Interviewer: The target is a YceI-like domain protein from Actinomycetes: MEWKIDPAHSSVDFSVRYLVSTIHGRFTGLHGPVQLTDVADGETPELISFDAVFDADSFQTGVQARDHHIKGEEFLDTAAHPEAKVRLVSLAKDVPPKYLMTLELTLHGFTRTVDLVADTAGPVTDAFGVPRVGATATGRLKRSDFGVSAFQGFISDDVEFTVNVQAVPASVPDDQLPPAN

The starting minibinder is: SEEAERLADLAVREIEVAARKAANSKKSLPEAFFESFVFLVLIFIDEDDEEDRAFYAELEGMRGKFSTLEEAKAYARKFLARFFEHLERKARR

Computed backbone of the complex, before any changes:
Amino acid sequence: MEWKIDPAHSSVDFSVRYLVSTIHGRFTGLHGPVQLTDVADGETPELISFDAVFDADSFQTGVQARDHHIKGEEFLDTAAHPEAKVRLVSLAKDVPPKYLMTLELTLHGFTRTVDLVADTAGPVTDAFGVPRVGATATGRLKRSDFGVSAFQGFISDDVEFTVNVQAVPASVPDDQLPPAN
Amino acid sequence: SEEAERLADLAVREIEVAARKAANSKKSLPEAFFESFVFLVLIFIDEDDEEDRAFYAELEGMRGKFSTLEEAKAYARKFLARFFEHLERKARR
Repeated sequence: MEWKIDPAHSSVDFSVRYLVSTIHGRFTGLHGPVQLTDVADGETPELISFDAVFDADSFQTGVQARDHHIKGEEFLDTAAHPEAKVRLVSLAKDVPPKYLMTLELTLHGFTRTVDLVADTAGPVTDAFGVPRVGATATGRLKRSDFGVSAFQGFISDDVEFTVNVQAVPASVPDDQLPPAN
Repeated sequence: SEEAERLADLAVREIEVAARKAANSKKSLPEAFFESFVFLVLIFIDEDDEEDRAFYAELEGMRGKFSTLEEAKAYARKFLARFFEHLERKARR
């Protein structure tokens, strides 16, 4: 059964360490089709596949001048690489609700695999009668694998990230979805 | 402090590496250095901190003031030593 990501309730959050503290940031606009198993009402569908995109230009860390610089040609170059792409490569059930997954991430023109641990939730019916499923997946990557390697003496190469997803049946019109809060 | 001086030396070297990759026919080496220098400082700025804003304001007041890379590096070295010392003092409060 085809589902779709709800961008208003989904995000890619990340953090990197610098000196003694941490920078937190986020990308938004995560959208795309999700294939889940057909199941009886109230049963939990299982993930078959997905191909999703998010907006590279949505990059934010809470300091506008910094965000502008990182989106420029020297780093993410979002004018030339406006979309990041995510595709499921493999999925293994470990101990439910935990899943081990490998994704293919394309960002800044570089494509790499990343490993995540995912927890799932739902299905639940929202206040508008729309069925929803959710997942939270956490992983680590090296920013240098995506061409973002400057200042390694000050900013960790390791990036921790969390993908938060809500999905609804693809048949639900976008104008029936609640807005982001 | 010795750590602030060490970090300042490291920072100038890393800024220059970034600047040499960014420089082109539209952006001179001193300009590219200054932009990378601003970026490094912005990594550490807390916009709600008055002293941090003052450091950033001082830095932006120097935009366009350097005609050579060596002038920019010399200024950056002195600025960053003060800035990292300031960050050390904040961390101990």

All structures and binding effects here are computed predictions, not measurements.

Will the target be bound less tightly after the binder edits Glu35→Arg + Leu40→Trp?

Designer: Yes, far less tightly, in the prediction. Glu35 sits near the like-charged target Glu74, and Leu40 rests against target Phe151 and Phe154. The variant has no reliable bound arrangement, so neither edit can be singled out. The starting design remains the current lead.

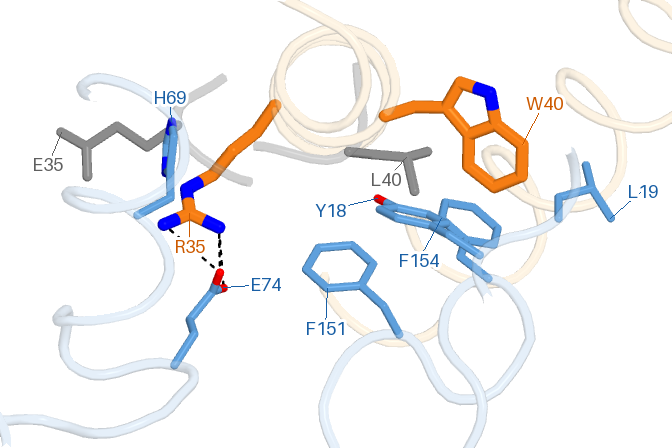
Glu35→Arg + Leu40→Trp near target Glu74, Phe151 and Phe154, with old side chains gray, new ones orange and target residues blue. Dashes in these pictures mark polar contacts in a single prediction; some don't hold up in repeat predictions, and the text doesn't count them.

Interviewer: Predict the outcome of Ala18→Val + Glu35→His on complex formation.

Designer: It is predicted to be favored, and both edits are kept. Ala18 only grazes target Phe151, whereas Val18 sits against both it and Ala150. His35 lightly brushes target His69 and Glu74, and binder Val38 gains contact with His69. Fuller hydrophobic packing and relief of charge repulsion may both contribute.

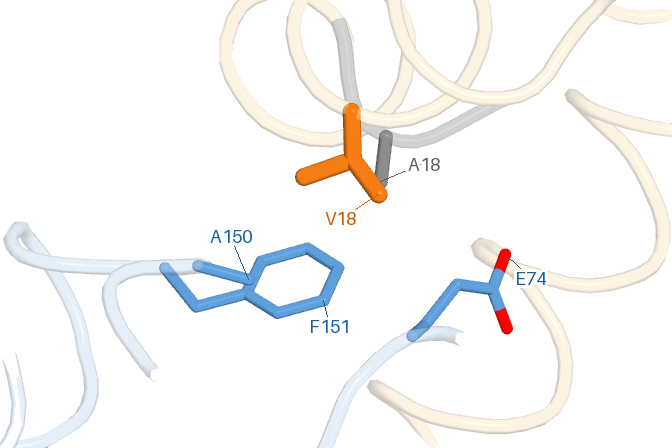
Ala18→Val beside target Glu74, Ala150 and Phe151.

Interviewer: Is binding preserved in the Ala22→Ile + Leu40→Ala variant?

Designer: No, predicted binding is reduced. Ile22 makes fuller contact with target Glu74, but Ala40 loses target Phe151, and binder Glu14 loses a hydrogen bond to the backbone of target Gln152. Shortening residue 40 may cost more than enlarging residue 22 returns.

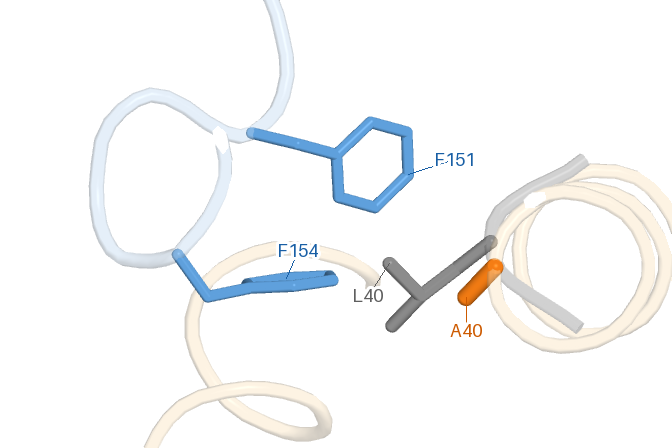
Leu40→Ala beside target Phe151 and Phe154.

Interviewer: Will the target be bound less tightly after Leu10→Arg + Val18→Lys?

Designer: Yes, predicted binding is far weaker, with no convincing placement on the target. In the current lead, Leu10 meets target Phe154, and Val18 meets target Ala150 and Phe151. Two added charges may suit this nonpolar patch poorly, though their effects cannot be separated.

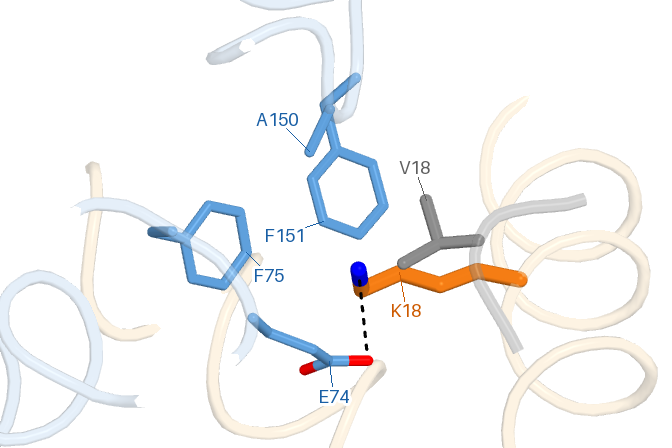
Val18→Lys near target Glu74, Phe75, Ala150 and Phe151.

Interviewer: What does Leu42→Ser + Ile43→Tyr do to complex formation?

Designer: It is predicted to be disfavored. Ser42 keeps target Ala65 and Arg66 but loses His69. Tyr43 adds packing with target Ile23, Arg66 and Ile70, plus a backbone hydrogen bond with target Tyr18. The contacts alone do not explain the decline.

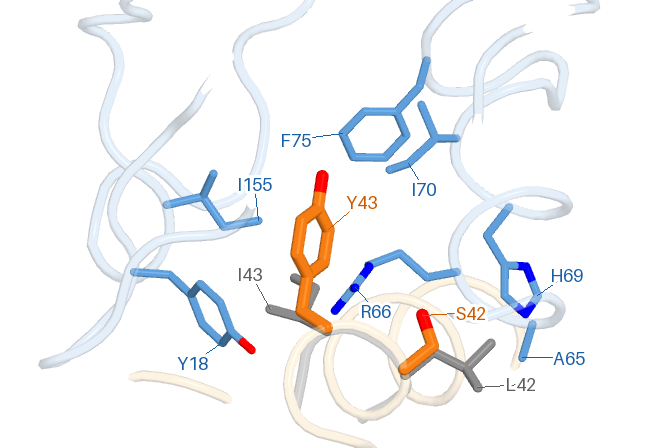
Leu42→Ser + Ile43→Tyr among target Tyr18, Ala65, Arg66, His69 and Ile70.

Interviewer: Is binding preserved with His35→Glu + Leu40→Phe?

Designer: Yes, it is predicted to be essentially preserved, and the current lead stands. Phe40 meets target Phe151 and Phe154 as leucine does. Glu35 only skims target His69, and binder Val38 loses its contact there. Phenylalanine seems tolerable in this combination.

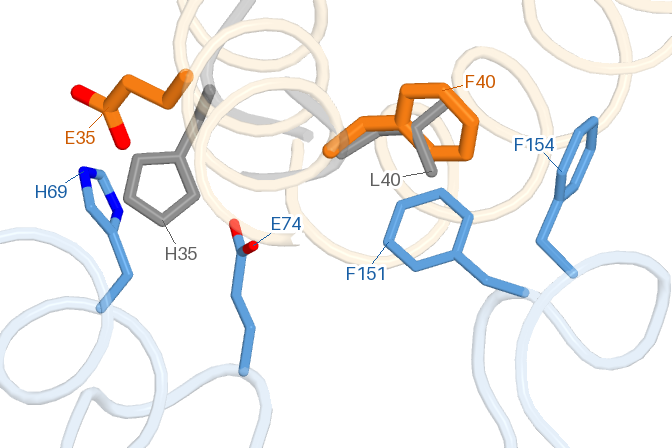
His35→Glu + Leu40→Phe near target His69, Glu74, Phe151 and Phe154.

Interviewer: Will the target be bound less tightly after Phe39→Ser?

Designer: No, far more tightly, by prediction, making this the current lead. Phe39 contacts target His69, Ile70, Phe75 and Phe151. Ser39 keeps only His69 of these, but hydrogen-bonds to it and to target Glu74, while binder Tyr56 now reaches target Ala65. I infer that a small hydroxyl side chain satisfies these polar groups and lets the binder settle where the ring was too bulky.

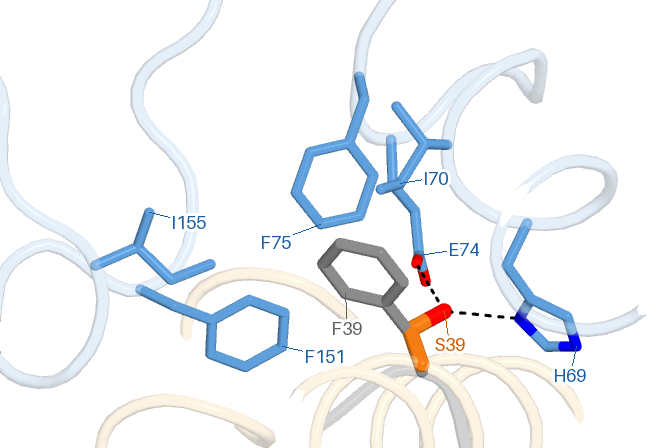
Phe39→Ser among target His69, Ile70, Glu74, Phe75 and Phe151.

Interviewer: Predict the effect of Leu10→Met on complex formation.

Designer: It is predicted to be about unchanged, so leucine stays. Both side chains lie against target Phe154, and their similar size and hydrophobicity probably make them interchangeable.

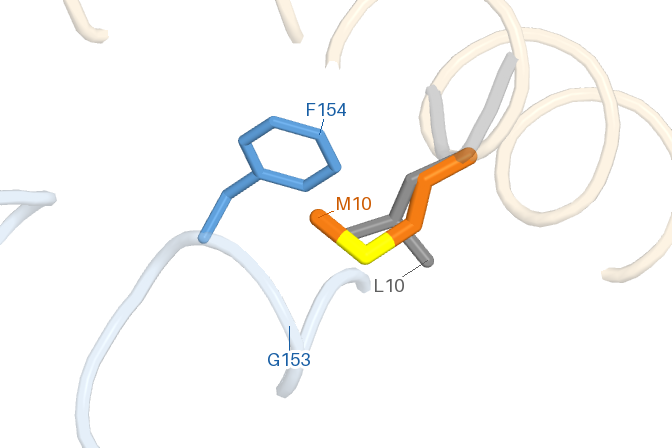
Leu10→Met beside target Gly153 and Phe154.

Interviewer: Is binding preserved in the Ser36→Arg + Phe44→Trp variant?

Designer: No, predicted binding is greatly reduced, and no dependable complex emerges. Ser36 hydrogen-bonds to target Glu74, while Phe44 nestles against target Tyr18, Leu19 and Phe154. Either larger replacement could disrupt a close fit.

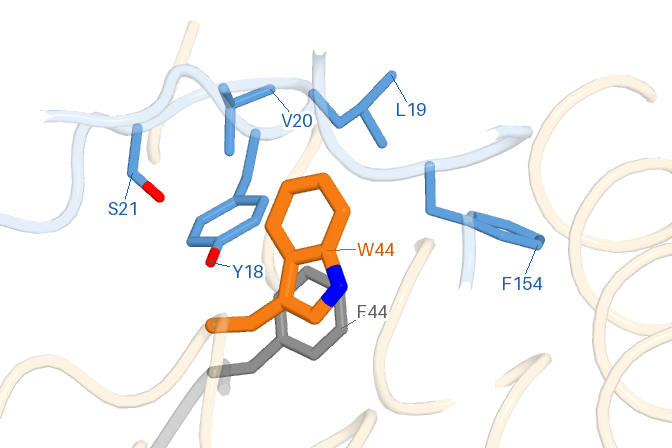
Phe44→Trp near target Tyr18, Leu19 and Phe154.

Interviewer: Will the target be bound less tightly after Leu10→Lys + Val17→Lys?

Designer: No, about equally tightly, as modelled, and neither edit is kept. Lys10 retains target Phe154, probably through its hydrocarbon stem, and hydrogen-bonds to the backbone of target Gly153. Binder Glu14 loses its bond to target Gln152, perhaps offsetting that gain. Residue 17 makes no lasting target contact either way.

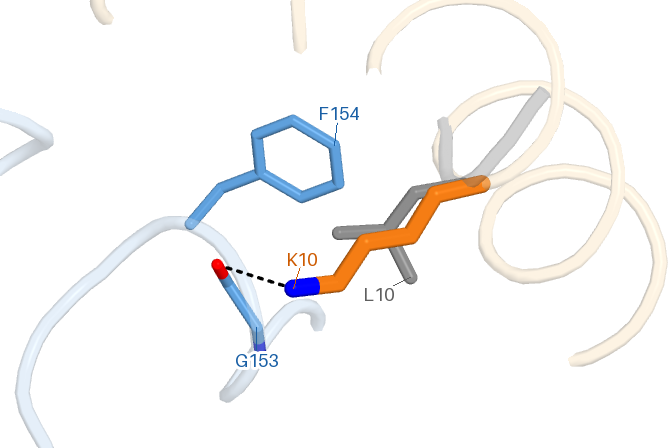
Leu10→Lys beside target Gly153 and Phe154.

Interviewer: How does Leu40→Glu + Leu42→Ser affect complex formation?

Designer: It is predicted to be strongly disfavored, leaving the binder's placement uncertain. Leu40 normally covers target Phe151 and Phe154, and Leu42 lies along target Ala65, Arg66 and His69. Burying a carboxylate against aromatic rings is probably costly, and serine may sacrifice further packing.

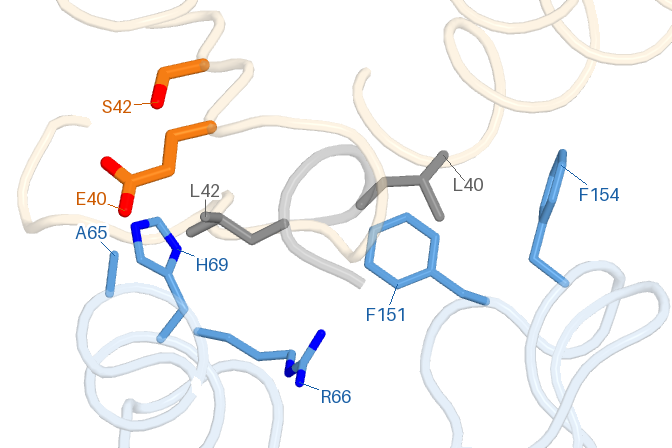
Leu40→Glu + Leu42→Ser, overlaid on the earlier design's pose, near target Ala65, Arg66, His69, Phe151 and Phe154.

Interviewer: Is binding preserved with Ala11→Gly + Ala22→Val?

Designer: Preserved and improved, in the prediction, so both edits join the current lead. Gly11 largely gives up target Phe154, but Val22 reaches target Glu73 and Glu74, where alanine has no consistent contact. Binder His35 trades packing for a hydrogen bond with Glu74, and binder Leu10 gains target Gly153. Valine's reach is a plausible cause, but neither edit is tested alone.

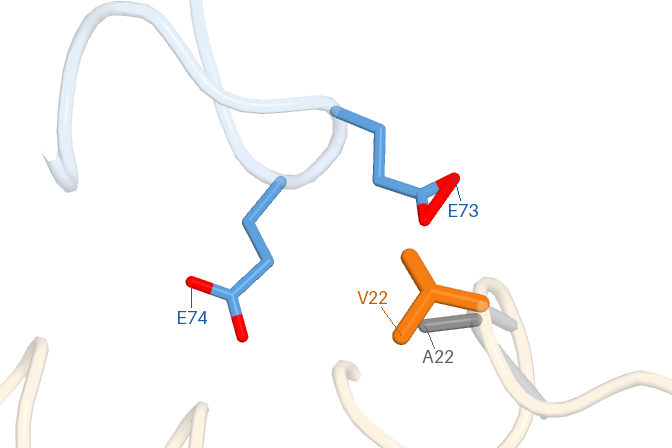
Ala22→Val beside target Glu73 and Glu74.

Interviewer: Will the target be bound less tightly after Val18→Ile + Leu40→Phe?

Designer: Yes, weaker binding is predicted. Both positions keep their partners, including target Phe151, but binder Leu10 loses target Gly153 and binder Val22 loses target Glu74. Enlarging two side chains around the same ring may nudge the binder's first helix away.

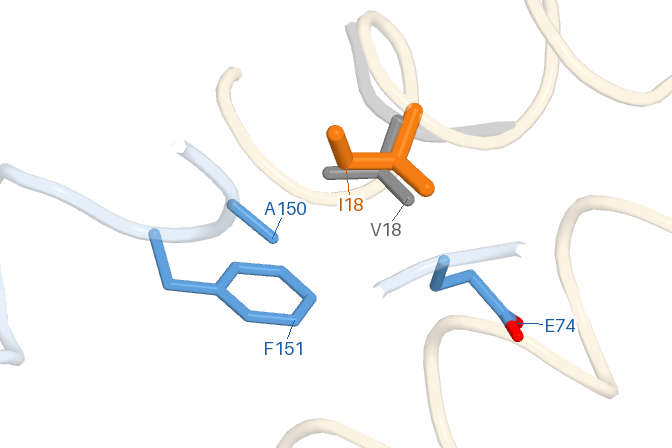
Val18→Ile beside target Glu74, Ala150 and Phe151.

Interviewer: Predict the outcome of Leu40→Trp alone on complex formation.

Designer: It is predicted to be strongly disfavored. Trp40 still meets target Phe151 and Phe154, yet binder Leu7 loses target Leu19 and binder Leu10 loses target Gly153. The large indole probably props the surfaces apart.

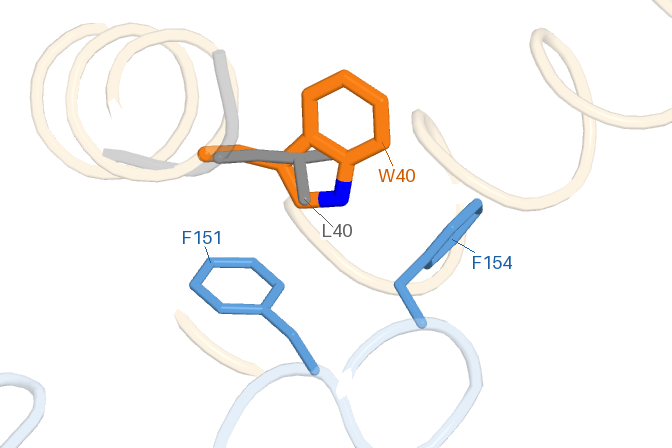
Leu40→Trp beside target Phe151 and Phe154.

Interviewer: Is binding preserved in the Leu40→Val + Glu47→Val variant?

Designer: No, it is predicted to be reduced. Residue 47 touches target Val63 either way, but Val40 no longer reaches target Phe154. Binder Glu14 also loses that ring, and binder Ile15 loses target Phe151. Valine may be too short at position 40.

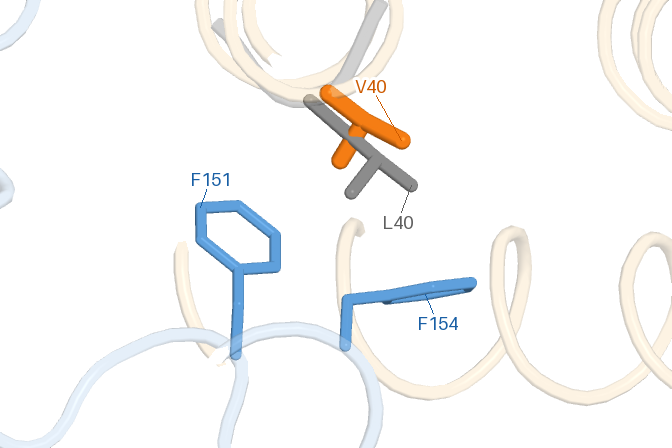
Leu40→Val beside target Phe151 and Phe154.

Interviewer: Will the target be bound less tightly after Ser39→His?

Designer: Yes, far less tightly, as computed. His39 keeps a hydrogen bond to target Glu74 and contacts target His69, Ile70, Phe75 and Phe151, as phenylalanine does. However, serine's bond to His69 disappears, as does binder His35's bond to Glu74. Polarity alone seems insufficient here: the side chain apparently must also be small.

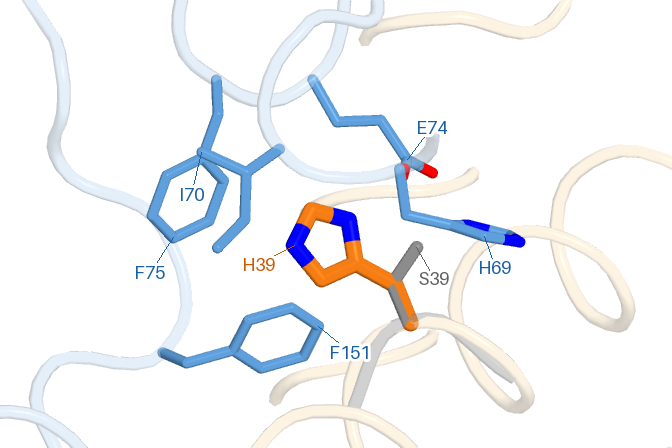
Ser39→His among target His69, Ile70, Glu74, Phe75 and Phe151.

Interviewer: What does Leu10→Lys + Phe37→His do to complex formation?

Designer: It is predicted to be heavily disfavored, with no trustworthy bound structure. Leu10 touches target Gly153 and Phe154, while Phe37 has no regular target partner. Since an earlier variant tolerates Lys10, I suspect His37 disturbs the binder's own fold, though the contacts cannot show that.

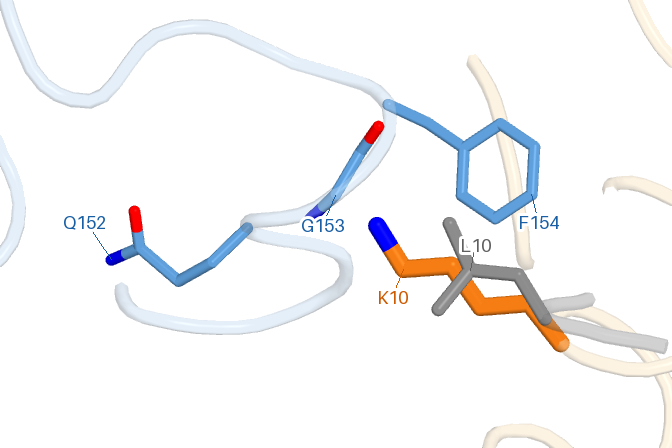
Leu10→Lys, overlaid on the earlier design's pose, near target Gln152, Gly153 and Phe154.

Interviewer: Is binding preserved with Val22→Arg + Ser39→Arg?

Designer: No, predicted binding falls sharply, and the binder finds no clear seat. Val22 contacts target Glu73 and Glu74, and Ser39 bonds to target His69 and Glu74. Arginine complements those glutamates in charge but is probably too large at position 39. Arg22 may also contribute.

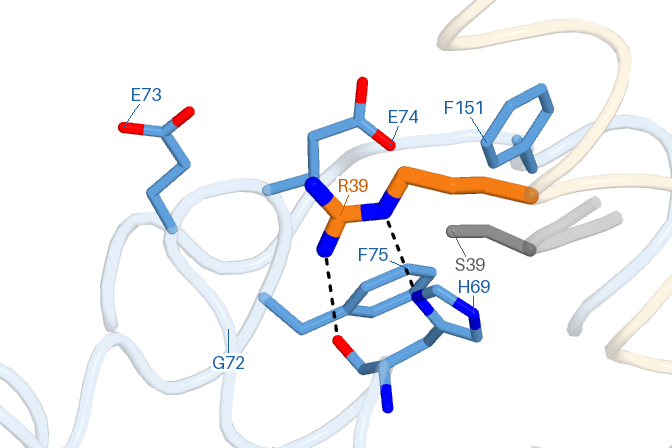
Ser39→Arg near target His69, Glu73, Glu74 and Phe75.

Interviewer: Which design ranks best overall?

Designer: The one carrying Ala11→Gly + Ala18→Val + Ala22→Val + Glu35→His + Phe39→Ser. Its interface is confidently modelled, and it is predicted to bind far better than the start: SEEAERLADLGVREIEVVARKVANSKKSLPEAFFHSFVSLVLIFIDEDDEEDRAFYAELEGMRGKFSTLEEAKAYARKFLARFFEHLERKARR

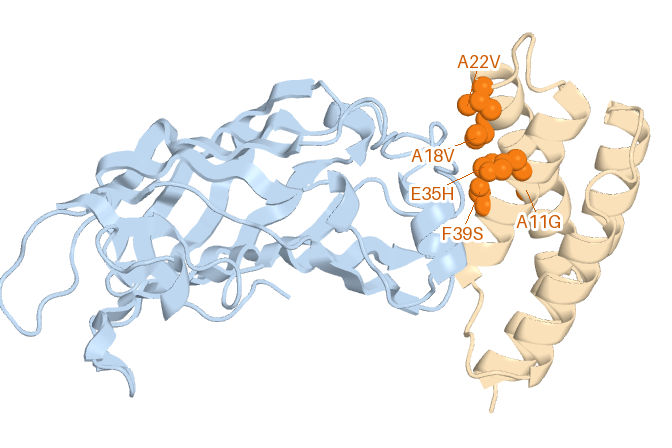
The whole final complex, with the target pale blue, the binder pale orange and side chains that differ from the start as orange spheres.

Interviewer: What does this target want from a binder?

Designer: The predictions favor nonpolar cover for target Phe151 and Phe154, supplied by binder Leu7, Leu10, Ile15, Val18, Leu40, Phe44 and Phe84, with binder Glu14 hydrogen-bonding to the adjacent target backbone. Binder Leu42 extends the packing to target Ala65, Arg66 and His69, and binder Ile43 to target Tyr18, Ile23 and Ile155. Leucine suits position 40, where variants with phenylalanine at best tie. Position 10 is more forgiving.

Around target His69, Glu73 and Glu74, they favor a small hydrogen-bonding residue at binder position 39, supported by Ser36, His35 and the packing of Val22. They argue most directly against rings at 39 and tryptophan at 40, even when those make extensive contact. Paired edits also caution against shortening or charging residue 40, lysine at 18, serine at 42, histidine at 37, and added bulk at 36, 43 or 44.